# Mutations in a nanobody directed at a DUF488 family protein

The nanobody covered a mixed surface on a DUF488 family protein from Bacillota. On one side lay loops and a short stretch of strand, with exposed backbone and an aspartate. On the other lay a helical face of alanine, proline, arginine and tyrosine. All structures and effects described here were computed rather than measured.

Target sequence (possibly a single domain): MDLRIGRVYRDEPAPPGAYRVLVDRLWPRGIRKEDAPWDAWWKDLTPSDALRRWYHQDPEGRWDGFRRRYREELDALGDEVTAPALAACRRYGTVVLLTAARNPDRSHVPVLRQWLIERLGEAAGA

Starting nanobody: QVQLQESGGGLVQPGGSLRLSCAASGLTGIIDTMSWYRQAPGKERELVATTIGRRGRTQYADSVKGRFTISRDNAKNTVSLQMNSLKPEDTAVYYCNLFLFEGSRGRDYWGQGTQVTVSS

The predicted pose of the binder on its target:
């Protein structure tokens, strides 16, 4: 299982057949619908609007709390929301998680990546 | 029941063309990917061409790039493979593949296959 993190604004390398997904709540600025570099938009796996607004009131002070609360949001999602994403991960083998964040490694995406790894490793597969 | 019906195979001379078609019926969910695979005698089944995701992004095996074109009609649940400049190495049984989401599960479905033979 190969879960990669990348930016929507870069030509991120991946094997042929890799599945590319947008993991931002909002449509990235400057990308037209016909030019979108992703195959699916996992909008419902992103931090809620309320959590994003709360975090941006004090990003430096709220980073640890943001990660914890986002993980809690992910854990609370039902199978009808999470199962298609997990199925795609198993089916495609390589999935590129795309974000508009300037620094993807300092964004919500690593939390999502780790959560997916744990869910796929549970062998609950579905 | 999900069923896939391939058509369009046959015997053709090197340099010739064929168009394969695959129609899906009995769908139990939402189609995500439609693909063509092939299997030559004594070899493993290999991906030839695929339309990935709801947007249908196309990808091809290196051996067929520039010669084959995959197309997908979501309204008719049909995928086609235009095969040009055929070579003896393209001889194989070609299989239609469908990946779809049925509620909380993803499932692959396969056609019975259609023979393509490229021979002088």
């Amino acid at each position: 299982m190969d879960l990669r993190i990348g930016r929507v604004y870069r030509d991120e390398p991946a094997p042929p057949g890799a599945y590319r997904v947008l993991v931002d709540r909002l449509w990235p600025r400057g990308i037209r619908k016909e030019d979108a570099p992703w195959d699916a938009w996992w909008k419902d796996l992103t931090p809620s609007d309320a959590l994003r607004r709360w975090y941006h009131q004090d990003p430096e002070g709220r980073w640890d709390g943001f990660r914890r609360r986002y993980r809690e949001e992910l854990d609370a999602l039902g199978d009808e929301v999470t199962a298609p994403a997990l199925a795609a991960c198993r089916r495609y083998g390589t999935v590129v998680l795309l974000t508009a964040a300037r620094n993807p490694d300092r964004s919500h995406v690593p939390v999502l990546r780790q959560w997916l790894i744990e869910r796929l490793g549970e062998a609950a597969g579905a | 029941q999900v069923q896939l019906q391939e058509s369009g195979g046959g015997l053709v001379q090197p340099g010739g063309s064929l168009r394969l078609s695959c129609a899906a019926s009995g769908l139990t969910g939402i189609i995500d990917t439609m693909s063509w695979y092939r299997q030559a005698p004594g070899k493993e089944r290999e991906l030839v061409a695929t339309t990935i995701g709801r947007r249908g992004r196309t990808q091809y095996a290196d051996s067929v790039k520039g010669r084959f074109t995959i197309s997908r009609d979501n309204a008719k649940n049909t995928v086609s493979l235009q095969m040009n400049s055929l070579k003896p190495e393209d001889t194989a049984v070609y299989y239609c593949n469908l990946f779809l989401f049925e509620g909380s599960r993803g499932r692959d479905y396969w056609g019975q296959g259609t023979q393509v033979t490229v021979s002088s």

Numbering runs sequentially along each chain, without an antibody scheme, and mutations always refer to the binder. Initially, CDR2 faced the target's loops, CDR3 lay along the helical face, and CDR1 reached target Y19 and Y92. Each design was made from the best design so far and compared with it.

Design 1. With Q59N, the binder was expected to bind less tightly. Q59, in CDR2, had only grazed target P16 and G17. Asparagine keeps the amide but is one carbon shorter, so reach may have mattered. The variant could not be placed reliably on the target, however, and so faint a contact hardly explained the loss.

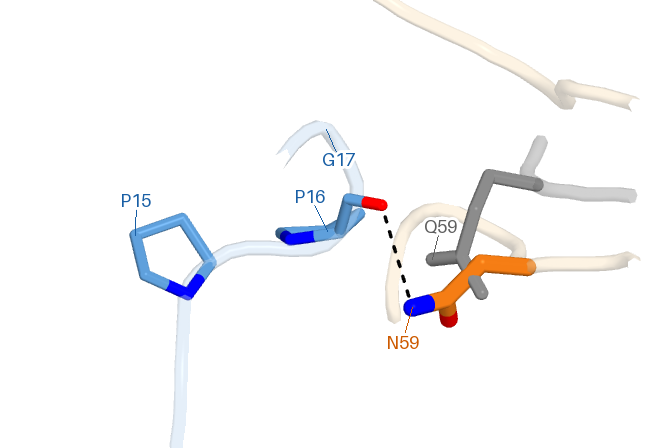
Q59N beside target P15, P16 and G17, with the old side chain gray, the new one orange and target residues blue. Each close-up shows one of several predicted models, with close polar atoms joined by dashes; a bond that most other predictions lack is treated as absent in the text.

Design 2. Introduced into the starting design, R57P+Q59Y+N97R produced a large predicted loss in binding. R57, in CDR2, had formed a salt bridge with target D39 and a hydrogen bond to the target's A18 backbone; proline can do neither. N97, in CDR3, had hydrogen-bonded to target R91, which a second arginine might repel. No dependable structure emerged to separate these possibilities.

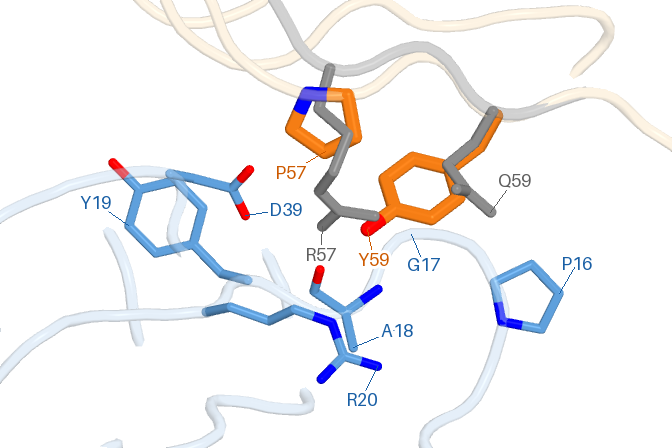
R57P and Q59Y laid onto the earlier pose, near target P16, A18, R20 and D39.

Design 3. With Q59F+G103I in place, the binder appeared in the model to fall far short of the starting design. Phenylalanine removed the amide at position 59, while isoleucine added bulk at a CDR3 position with no consistent target contact. The complex was too uncertain to implicate either.

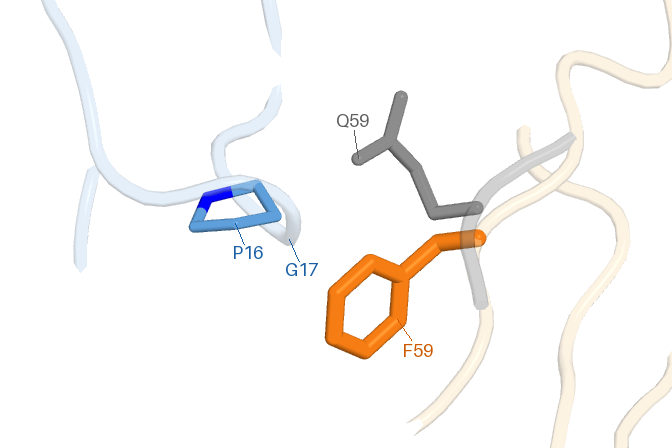
Q59F beside target P16 and G17.

Design 4. With R54W+S104G, the binder was expected to bind more tightly. R54, in CDR2, had merely brushed target D39. The tryptophan lay against target W27, K33, A36 and D39 and hydrogen-bonded to the target's W38 backbone, while its own backbone bonded to that of target D39. Binder R55 exchanged a hydrogen bond to the backbone of target K33 for one to that of A36. Position 104, in CDR3, remained peripheral. The broad indole was the likelier source of the gain, though it was not tested alone. Both mutations were carried forward.

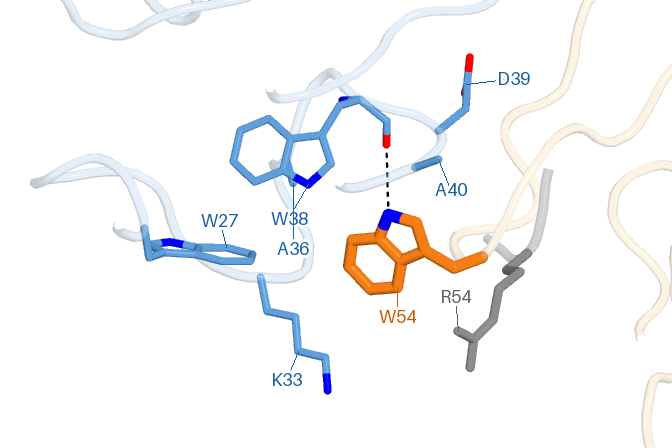
R54W among target W27, K33, A36, W38 and D39.

Design 5. Introduced into design 4, T33G+W54F+G106A produced a predicted loss in binding. Glycine removed the hydrogen bond from binder T33, in CDR1, to target Y92. Phenylalanine, smaller than tryptophan and lacking its ring NH, lost contact with target W27 and A36 and the bond to the W38 backbone. A106, in CDR3, lightly touched target P84 and A87. Either missing hydrogen bond could have contributed.

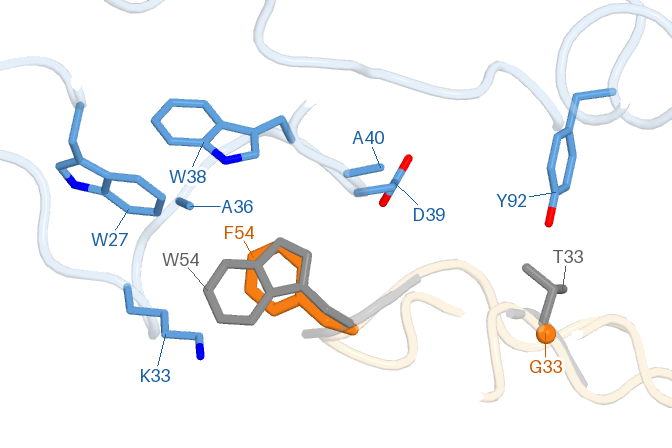
W54F and T33G with target W27, K33, A36, W38, D39 and Y92.

Design 6. With T33F+G53L+F99W in place, the modelled binder fell far behind design 4. All three side chains grew: position 33 lost its hydroxyl beside target Y92, position 53 in CDR2 gained bulk near target D39, and a larger ring replaced the CDR3 phenylalanine resting on target R91 and Y92. Crowding was plausible, but there was no reliable structure to confirm it.

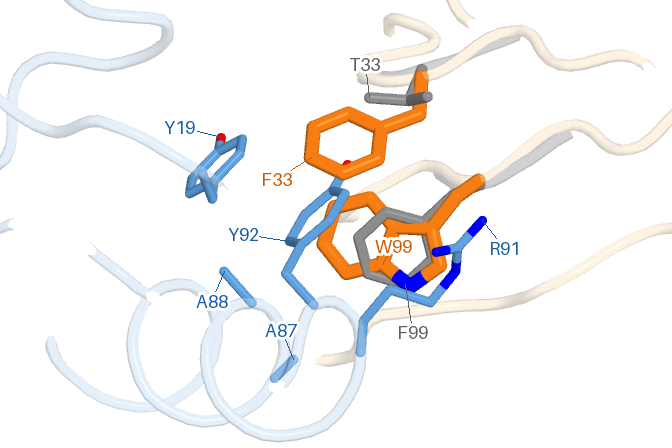
T33F and F99W laid onto the earlier pose, near target Y19, A87, A88, R91 and Y92.

Design 7. With G53F+R57I, the binder was expected to bind much less tightly, and its position became uncertain. Isoleucine removed the positive charge near target R20, but also the means to pair with target D39 or bond to the A18 backbone. Phenylalanine may have needed more room than the glycine site offered.

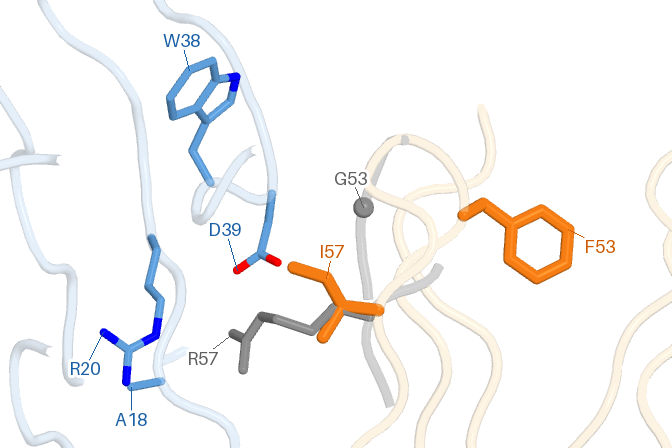
R57I and G53F laid onto the earlier pose, near target A18, R20, W38 and D39.

Design 8. Introduced into design 4, T33S+F101I+G103I produced a large predicted gain in binding. Serine preserved the hydrogen bond to target Y92, and I101 in CDR3 rested on target P84 as phenylalanine had. I103 just reached target E80. Binder F99 gained contact with target A87 and A88, and the backbone of binder G104 hydrogen-bonded to that of target E80. CDR3 may have settled more closely onto the helical face, although no single mutation could be credited. All three were retained.

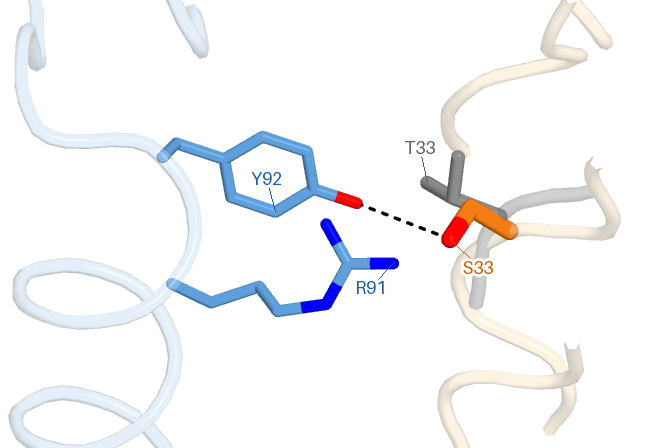
T33S beside target R91 and Y92.

Design 9. With D32T+G104S in place, the binder was predicted to underperform design 8 by a wide margin. D32, in CDR1, had hydrogen-bonded to target Y19 and Y92, an arrangement well suited to a carboxylate between two hydroxyls. Threonine touched both tyrosines but bonded to neither. S104 lost the backbone bond to target E80, and binder F99 lost contact with target A87 and A88. Both loops thus gave up interactions.

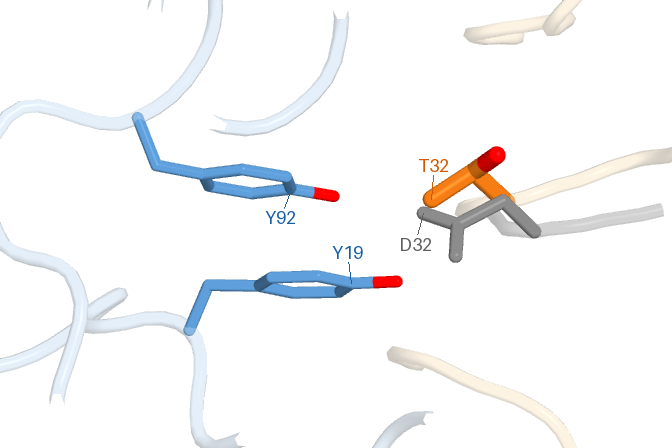
D32T beside target Y19 and Y92.

Design 10. With F99L+I101P+G104D, the binder was expected to bind far less tightly. Leucine offered less surface than the ring spanning target A87, A88, R91 and Y92. Proline restricted the backbone next to target P84, and aspartate brought a negative charge toward target E80. These explanations remained tentative because the complex was poorly defined.

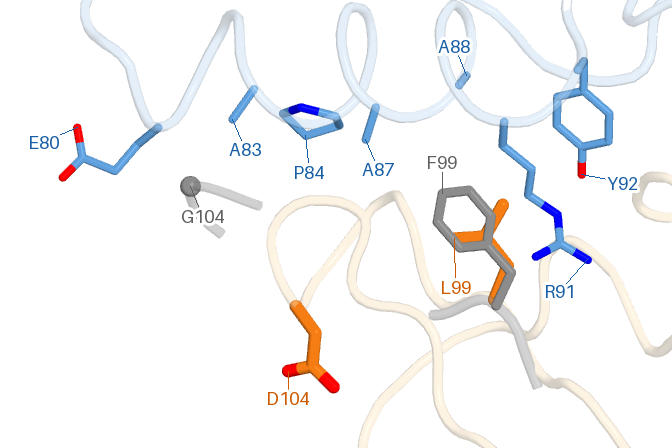
F99L and G104D with target E80, P84, A87, A88, R91 and Y92.

Design 11. Introduced into design 8, S35N+G104L+G106S produced a predicted loss in binding. Position 35, in CDR1, still only skimmed target R91, and S106 only skimmed target A87. L104 lost the backbone bond to target E80, while binder F99 lost contact with target A88. As with serine, a side chain at 104 may have hindered the close approach that glycine allowed.

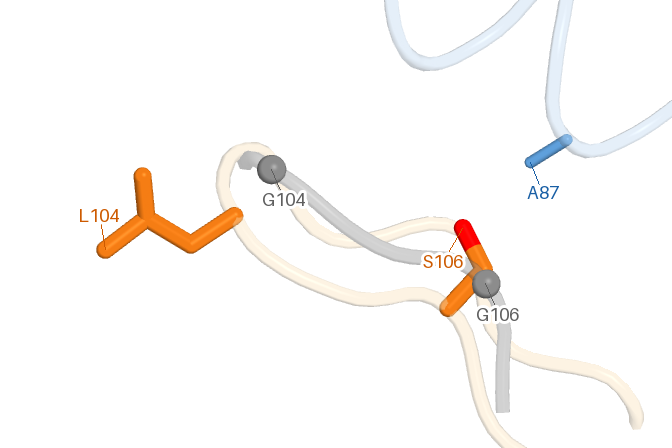
G104L and G106S near target A87, with the old binder laid onto the new pose.

Design 12. With G106A in place, the binder was predicted to outbind design 8. Glycine had made only glancing contact with target P84 and A87, whereas alanine sat against the P84 ring. One methyl group probably filled a small nonpolar gap. The same mutation had appeared in design 5, where its companions or the different CDR3 may have masked any benefit. It was now carried forward.

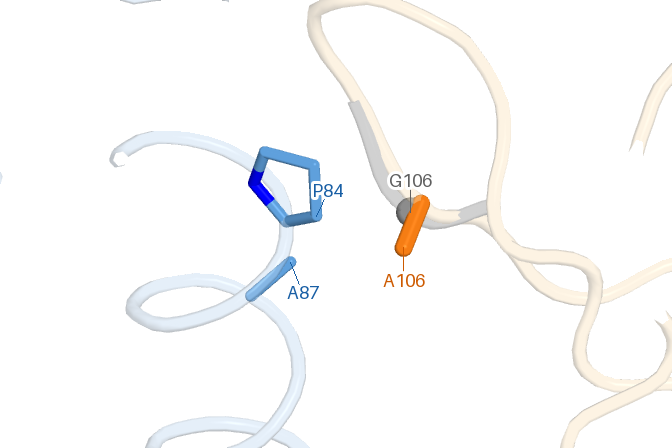
G106A beside target P84 and A87.

Design 13. With D32N+I52A+N97Y, the binder was expected to bind much less tightly than design 12. Asparagine removed the charge beside target Y19 and Y92. Alanine shortened the CDR2 isoleucine that had nestled against those tyrosines and target D39, and tyrosine replaced the small amide bonded to target R91. With no trustworthy structure, their effects could not be distinguished.

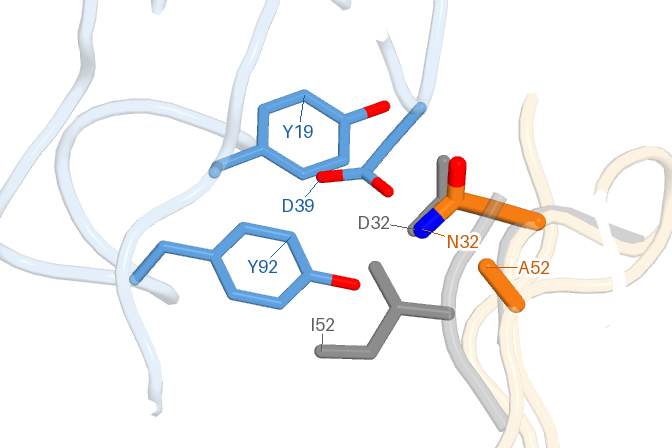
D32N and I52A laid onto the earlier pose, near target Y19, D39 and Y92.

Design 14. Introduced into design 12, S33L+G53R+I103V produced a large predicted loss in binding and an uncertain complex. Leucine could not replace serine's hydrogen bond to target Y92. Arginine might have complemented target D39, but was another bulky replacement for binder G53. Valine trimmed a side chain at the fringe of target E80.

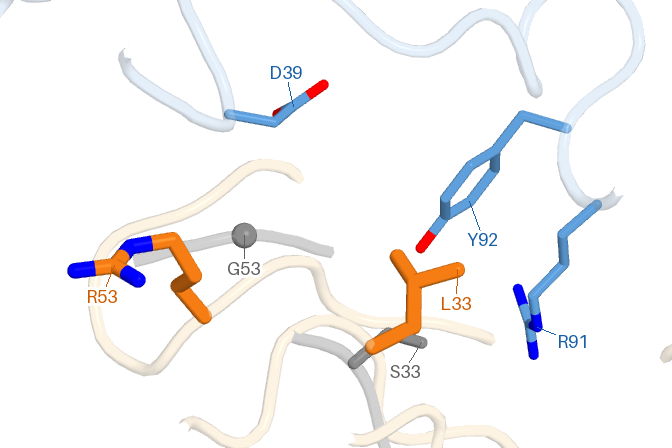
S33L and G53R laid onto the earlier pose, near target D39, R91 and Y92.

Design 15. With R55S+E102V+A106P in place, the modelled binder lagged far behind design 12 and could not be positioned reliably. R55 had both lain against target A36 and bonded to its backbone, which serine was probably too short to do. The two CDR3 mutations lay near target P84, where proline may have distorted the binder's loop.

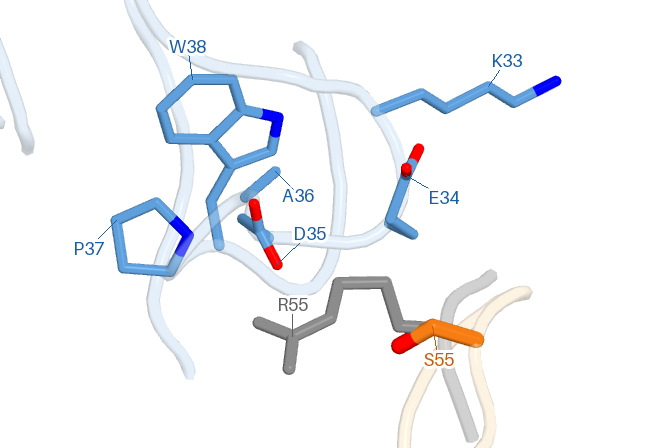
R55S beside the target segment from K33 to W38.

Design 16. With I30T, the binder was expected to bind about as tightly as before. Neither residue at this CDR1 position made sustained contact with the target, which probably explained the indifference to polarity. Design 12 remained the best design so far.

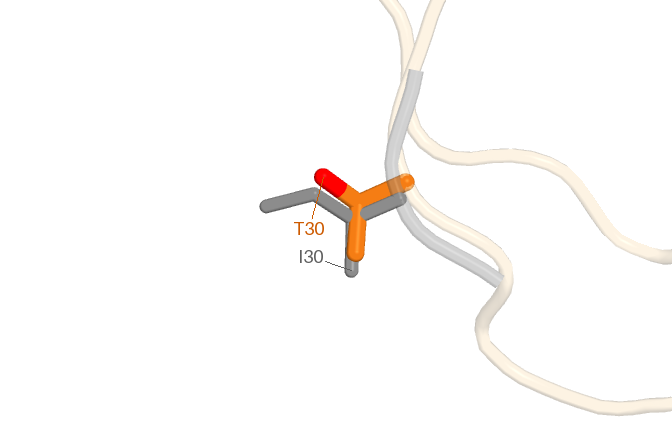
I30T, with no target residue close enough to be drawn.

Design 17. Introduced into design 12, R55F produced a large predicted loss in binding. The ring lay against target K33 and A36 but could not supply arginine's hydrogen bond to the A36 backbone. Neighboring binder W54 also lost its contacts with target K33 and A36 and its bond to the W38 backbone. One mutation thus seemed to unsettle two interface residues.

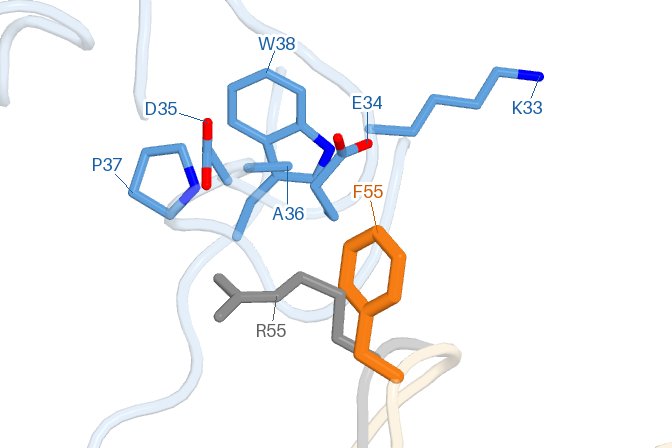
R55F beside the target segment from K33 to W38.

The best design overall was design 12, carrying T33S+R54W+F101I+G103I+S104G+G106A. It was predicted to bind far better than the starting nanobody, with a confidently modelled interface.

Final nanobody: QVQLQESGGGLVQPGGSLRLSCAASGLTGIIDSMSWYRQAPGKERELVATTIGWRGRTQYADSVKGRFTISRDNAKNTVSLQMNSLKPEDTAVYYCNLFLIEIGRARDYWGQGTQVTVSS

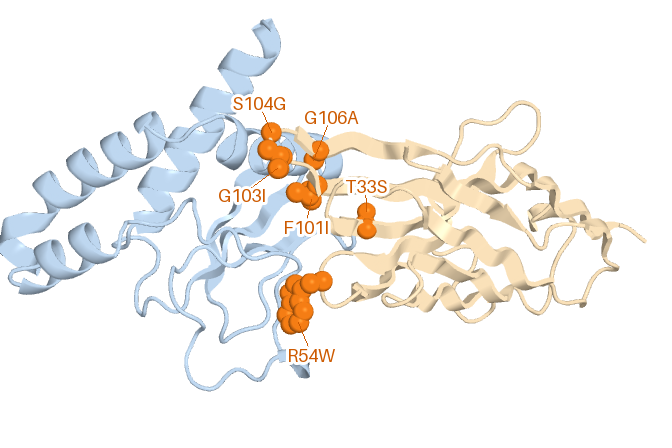
The final complex, with the target pale blue, the binder pale orange and side chains that differ from the start as orange spheres.

Against the target's loops, the predictions favored a broad ring with a hydrogen-bond donor at binder position 54 and long polar side chains nearby: R55 for the target's A36 backbone, R57 for target D39, and Q59, which in the final model bonded to the target's P16 backbone. Around target Y19 and Y92, they favored a carboxylate at binder position 32, a small hydroxyl at 33 and nonpolar bulk at 52. On the helical face, binder F99 covered target A87, A88, R91 and Y92, binder I101 and A106 met target P84, and binder N97 and D108 supplied a hydrogen bond and a salt bridge to target R91.

The predictions argued against shortening Q59, replacing R55 with an aromatic ring, or stripping the hydrogen-bonding groups from positions 32, 33 and 57. They also disfavored bulk at binder G53, side chains at G104 and prolines in the contacting loops. Only the Q59 and R55 cautions rested on single mutations; the others were inferred from combinations.